Designing a minibinder for a peptidase C39 domain protein

The target is a peptidase C39 domain-containing protein from Armatimonadota: MRVLQAQPSSGFCGHRALERWMEEIKSPVKTRNEALAKLASRPLVSVDALSRSLSEVGVAHRVVSPELLNSETVPAILWLDRGHFVVVLSRSARGWIVFDPDDSEHSRSWSEDRLTAERGKLAIVR

The starting design is a 65-residue minibinder: MTREEKKEIVRKAYKEAKEYYGEYDGDASLEVLLALAISMNPEFLKDPEYRKLFTEEYNRRKAAQ

The site spans several parts of the target: Asp48 and Arg52 in helix, a strand running from Arg62 to Val64, and loop residues including Leu44, Ser46, Ser65, Asp81 and Lys121, with Leu122 alongside. The binder meets it with the end of helix 1, the following loop, one face of helix 2 and part of helix 3.

All structures and binding changes here are computed from predicted interfaces, and none is measured. Each variant is compared with the baseline, the best design up to that point. Swaps always refer to binder residues.

1. Q: What does S39T do in helix 2? A: Predicted affinity is much lower. Like Ser39, the threonine hydrogen bonds to the target's Ser65 and to the backbone of Lys121, while resting against that lysine. The losses appear elsewhere: the binder's Tyr24 gives up its hydrogen bond to the target's Leu44 backbone, Asp25 its salt bridge to Arg52, and Pro42 its contact with Glu67. Threonine adds only a methyl group, so this spot may be tight enough that a little bulk shifts the whole binder.

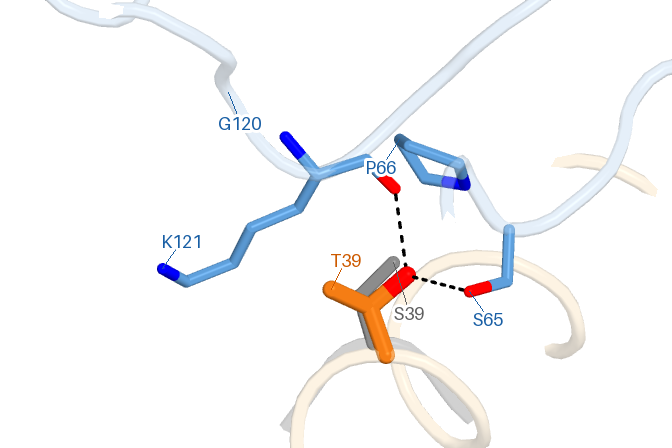
The S39T swap, with the old side chain in gray, the new one in orange, and the target's Ser65, Pro66, Gly120 and Lys121 in blue. Dashes in these pictures mark polar contacts in a single prediction; only those that persist from model to model count as bonds in the text.

2. Q: How does M40F fare, one position along? A: The modelled interface improves, and this variant becomes the baseline. Methionine and phenylalanine both lie against the target's Lys121, and the only other change is that the binder's Tyr24 loses contact with the target's Val45. Lysine has a long hydrocarbon stem beneath its charged tip, and a flat, rigid ring plausibly covers it better than a flexible methionine does.

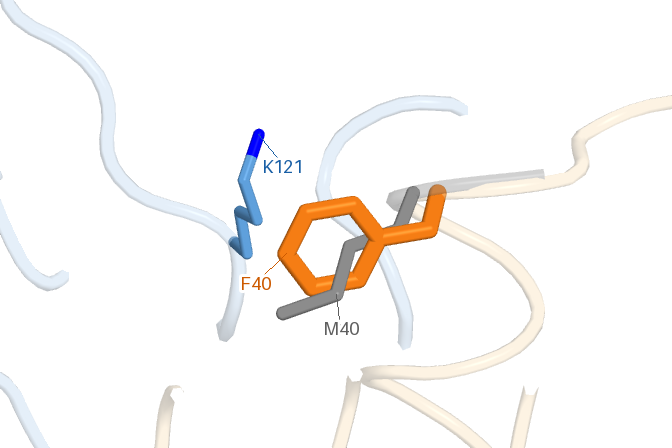
The M40F swap beside the target's Lys121.

3. Q: What follows from A28E in the binder's loop? A: The modelled interaction gets weaker. Ala28 only grazes the target's Asp48, and the glutamate finds no lasting partner. Its neighbors suffer too: Tyr24 loses its hydrogen bond to the target's Leu44 backbone, Asp25 no longer nestles against Ser46, and the backbone of Ser29 lets go of Asp48. Either the larger side chain or its negative charge near Asp48 could be unsettling the loop.

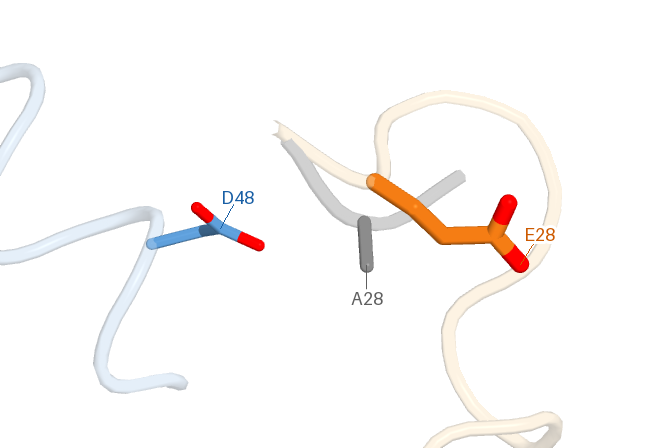
The A28E swap near the target's Asp48.

4. Q: And A28N, at the same position? A: This swap is also predicted to be damaging. Asparagine brushes the target's Asp48 as alanine does, but the Tyr24 bond to Leu44 and the Ser29 backbone bond to Asp48 disappear again, along with the salt bridge from the binder's Asp25 to the target's Arg42. Since asparagine is neutral, charge alone cannot explain both results. The loop seems to hold its binding shape better with a small alanine here.

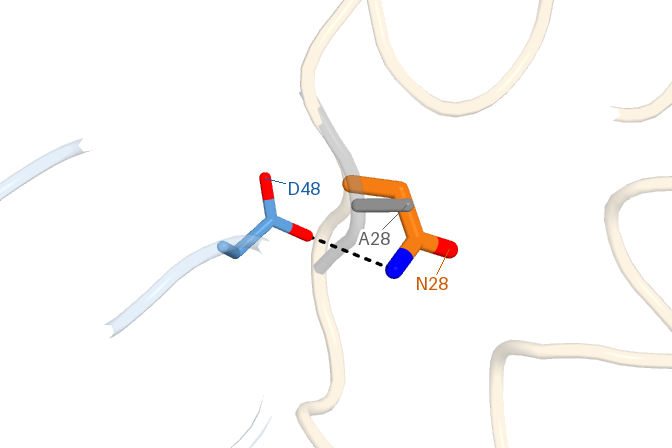
The A28N swap near the target's Asp48.

5. Q: What happens with I38L in helix 2? A: The modelled interface deteriorates sharply. Ile38 sits snugly against the target's Ser65, whereas leucine hardly reaches it. The binder's Tyr24 gains contact with the target's Leu44, but Asp25 loses its salt bridge to Arg52 and Leu45 parts from Leu68. The two side chains have the same atoms, so shape is the likely cause: isoleucine branches closer to the backbone, apparently where this surface needs filling.

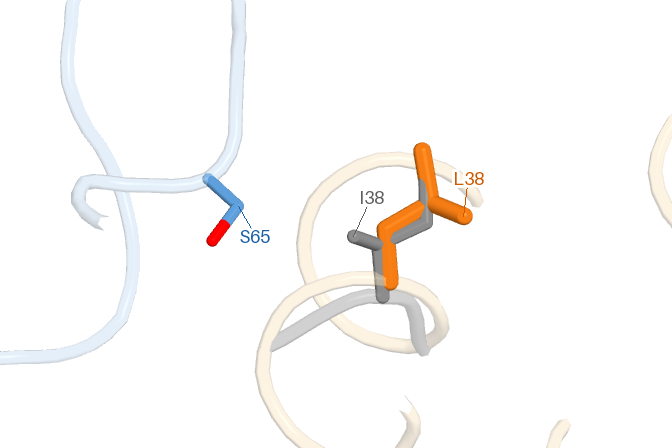
The I38L swap beside the target's Ser65.

6. Q: Where does F40V leave the design? A: Predicted affinity falls a long way. Valine still touches the target's Lys121, and no contact changes elsewhere, so the pattern of contacts does not explain the drop. A short, branched side chain probably covers much less of the lysine than a ring does, and valine is also less at home in a helix.

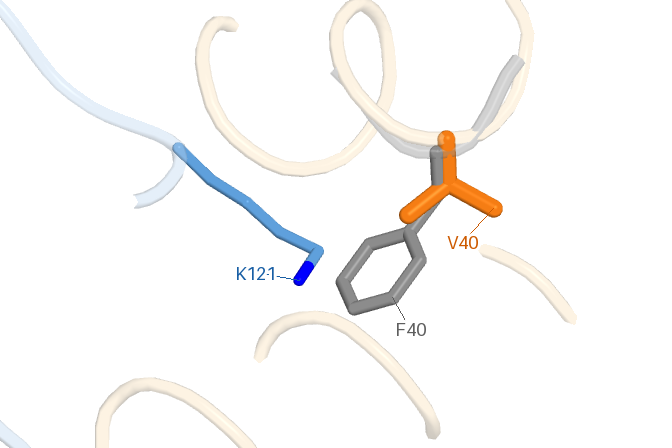
The F40V swap beside the target's Lys121.

7. Q: What is the effect of Y20Q in helix 1? A: The modelled interaction becomes far weaker. In the baseline, Tyr20 hydrogen bonds to the target's Trp79 and Asp81, lies against Arg2 and Lys121, and makes a backbone hydrogen bond with Met1. Glutamine keeps only glancing contact with Trp79 and Lys121. In the binder's loop, Tyr24 also loses its bond to the target's Leu44 and Asp25 its salt bridge to Arg52. Glutamine can form hydrogen bonds, but it seems to lack the reach and broad surface that tyrosine brings.

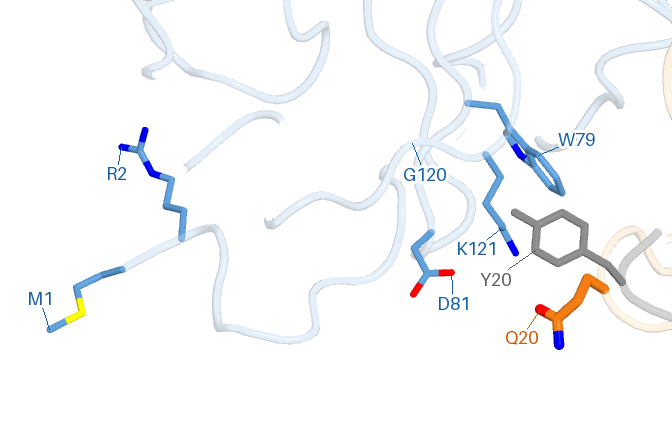
The Y20Q swap among the target's Met1, Arg2, Trp79, Asp81 and Lys121.

8. Q: How does the design respond to D27E in the loop? A: The swap is predicted to be tolerated, with essentially no change, and the baseline keeps Asp27. Both acids have only marginal contact with the target's Asp48. Lengthening a peripheral side chain while preserving its charge appears to cost little and offer little.

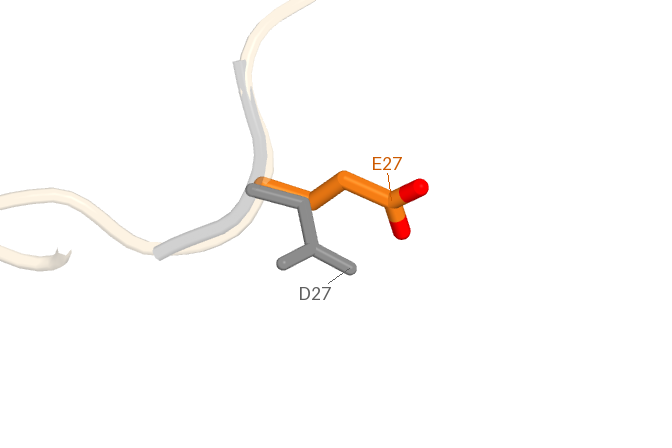
The D27E swap, with no target residue close enough to be drawn.

9. Q: What about D25Q, in the same loop? A: Predicted affinity is lower. Asp25 forms salt bridges with the target's Arg42 and Arg52, and both touches and hydrogen bonds to Ser46. Glutamine holds none of these reliably, and the neighboring Tyr24 loses its bond to the target's Leu44 backbone. A short, negative side chain suits this arginine-flanked patch, and a longer, neutral amide cannot supply the same charge pairing.

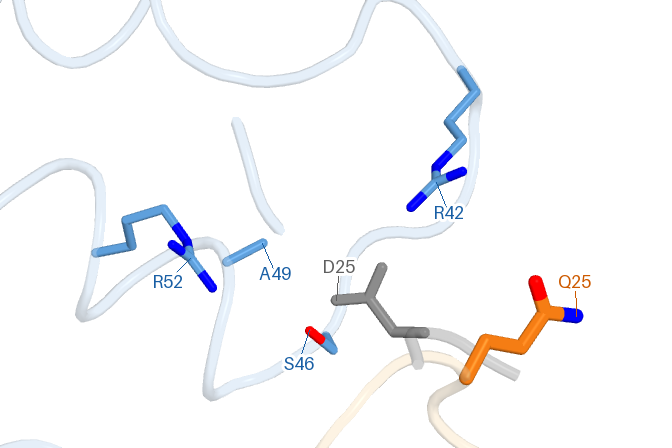
The D25Q swap with the target's Arg42, Ser46, Ala49 and Arg52.

10. Q: What comes of V32T in helix 2? A: The swap is predicted to be advantageous, and it joins Phe40 in a new baseline. Val32 rests against the target's Asp48, Val63 and Leu122. Threonine gives up Val63 but stays against the other two and adds a hydrogen bond to Asp48. It has nearly the shape of valine, with a hydroxyl in place of one methyl, which likely suits a spot bordered by both a carboxylate and a leucine.

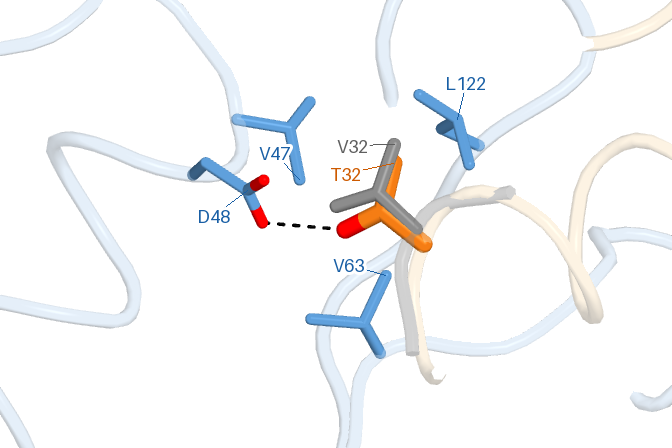
The V32T swap with the target's Val47, Asp48, Val63 and Leu122.

11. Q: How does E31P play out, early in helix 2? A: The modelled interaction stays about as strong, and Glu31 is retained. The glutamate lies along the target's Arg62 and Val63 and hydrogen bonds to the Val63 backbone, while proline only skims Val63. The contacts do not explain why that loss costs so little. Proline is often comfortable in the first turn of a helix, which might compensate.

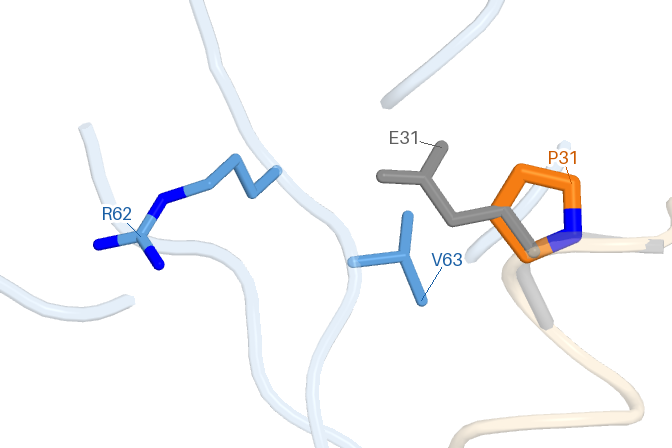
The E31P swap beside the target's Arg62 and Val63.

12. Q: What does Y21M do in helix 1? A: The modelled interface deteriorates. Tyr21 hydrogen bonds to the target's Asp48 in the starting design, but in the present baseline it only brushes Arg2, Ser46 and Asp48. Methionine makes no consistent contact with the target. So small a change in contacts is an incomplete explanation, and the ring may also help support the binder's own structure.

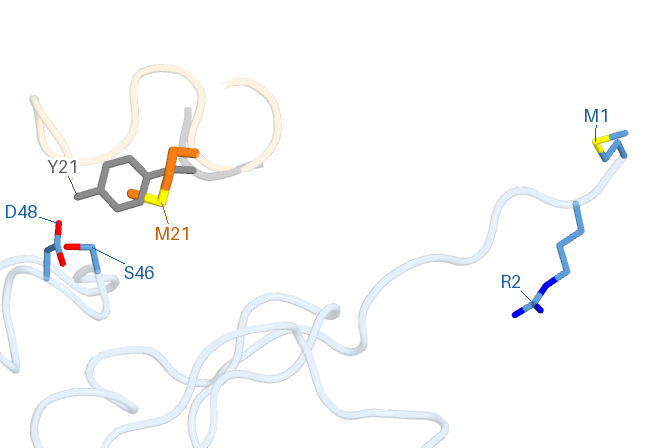
The Y21M swap near the target's Met1, Arg2, Ser46 and Asp48.

13. Q: What is the result of Y20F? A: Predicted affinity goes down. Phenylalanine keeps the ring against the target's Lys121 and also lies against Trp79, but without a hydroxyl it cannot make tyrosine's hydrogen bonds to Trp79 and Asp81. This points to a real contribution from the hydroxyl. The drop is milder than with glutamine on the previous baseline, suggesting that the ring contributes as well.

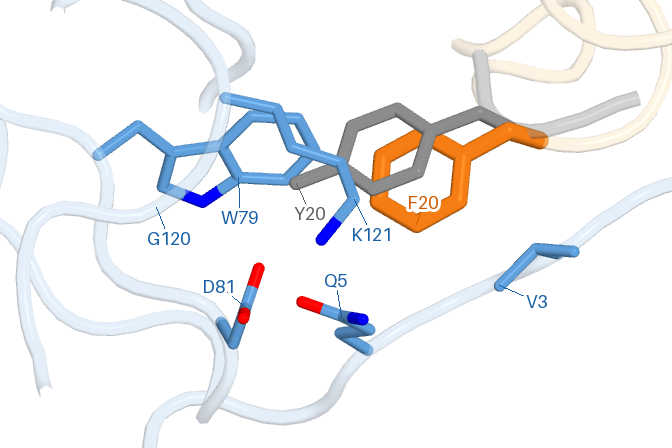
The Y20F swap among the target's Trp79, Asp81, Gly120 and Lys121.

14. Q: How does L36Y fare in the middle of helix 2? A: It is predicted to be severely damaging. Tyrosine touches the target's Lys121 and Leu122 just as leucine does, but the binder's Tyr20 loses its hydrogen bond to the target's Asp81. Residues 20 and 36 both meet Lys121, so a bulky ring at 36 may crowd Tyr20 out of position. A swap can keep its own contacts and still disturb those of another residue.

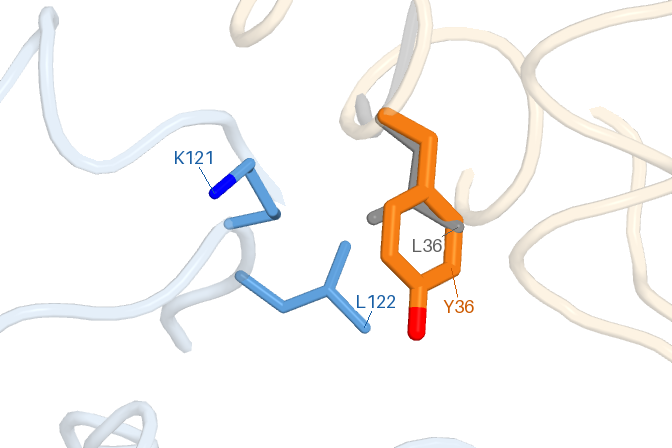
The L36Y swap beside the target's Lys121 and Leu122.

15. Q: What happens with F40L? A: The modelled interaction weakens. Leucine stays against the target's Lys121, as every residue tried here does, so the contacts alone cannot separate them. Methionine, valine and leucine all fall short of phenylalanine in the predictions, which suggests that a broad aromatic face suits this lysine better than hydrophobicity alone.

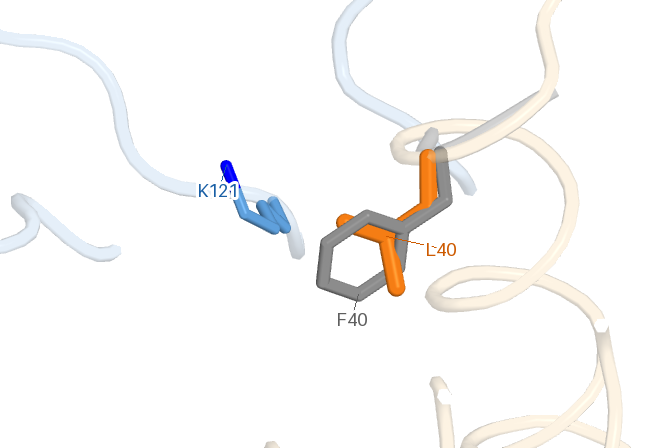
The F40L swap beside the target's Lys121.

16. Q: What does S39L bring? A: Predicted affinity is far lower. Ser39 hydrogen bonds to the target's Ser65 and the Lys121 backbone, but with leucine the modelled complex has no reliable arrangement from which to read new contacts. Leucine removes the hydroxyl and adds bulk. Because threonine keeps the hydroxyl and also fares much worse, limited room is the simplest inference that covers both.

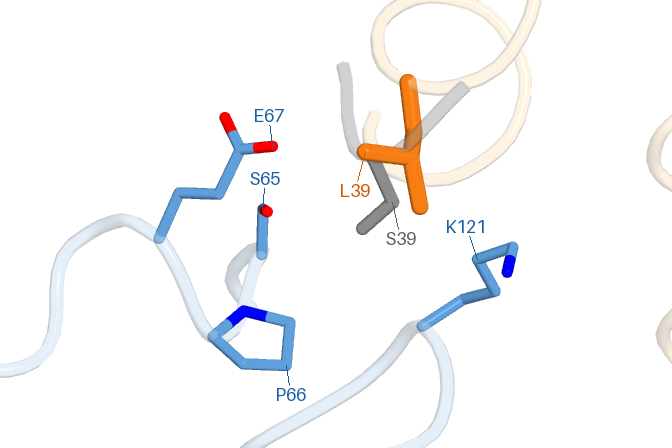
The S39L swap with the target's Ser65, Pro66, Glu67 and Lys121.

17. Q: What is the outcome of Y24L in the loop? A: Predicted affinity is about the same, so the baseline keeps Tyr24. Tyrosine touches the target's Leu44 and hydrogen bonds to its backbone. Leucine loses that bond but spreads across Leu44, Val45 and Ser46. Meanwhile the binder's Tyr21 settles against the target's Asp48, and Asp25 gains a hydrogen bond to the Ser46 backbone. These gains appear to balance the loss.

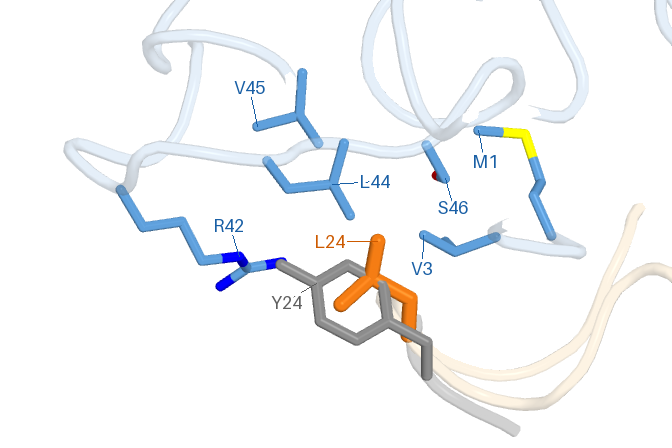
The Y24L swap with the target's Arg42, Leu44, Val45 and Ser46.

The best design overall is variant 10, which carries V32T/M40F: MTREEKKEIVRKAYKEAKEYYGEYDGDASLETLLALAISFNPEFLKDPEYRKLFTEEYNRRKAAQ

Its predicted affinity is much higher than that of the starting design, and its interface is modelled with confidence.

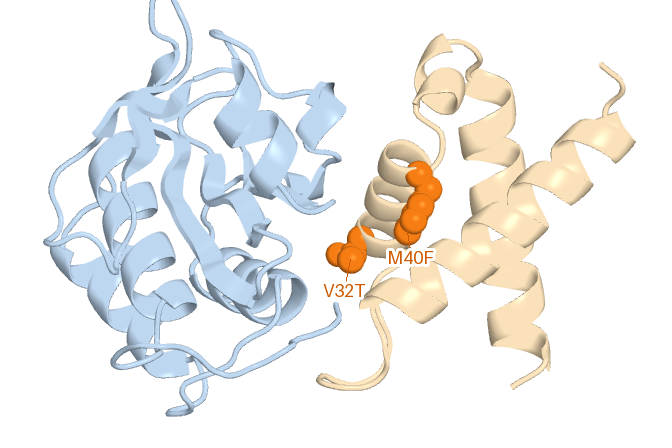
The final complex, with the target in pale blue, the binder in pale orange, and the changed side chains, Thr32 and Phe40, as orange spheres.

What does this target want from a binder? The predictions favor a close fit around its Lys121, built from four binder positions: a tyrosine at 20 whose hydroxyl reaches Trp79 and Asp81, a leucine at 36, a small hydrogen-bonding serine at 39 and an aromatic ring at 40. They also favor isoleucine at 38 against the target's Ser65, threonine at 32 to serve both Asp48 and Leu122, and aspartate at 25 facing Ser46 and Arg52. The binder's Ser29 adds hydrogen bonds to Asp48, although no variant tests it. Alanine at 28 and tyrosine at 21 are preferred to the alternatives tried, despite their light contact with the target.

There is more freedom at binder positions 24, 27 and 31, where leucine, glutamate and proline respectively are predicted to be tolerated. The swaps to avoid, according to the predictions, are those that add bulk at 28, 36 or 39, move the branch at 38, remove the charge at 25, take the hydroxyl from 20, or replace the ring at 20, 21 or 40.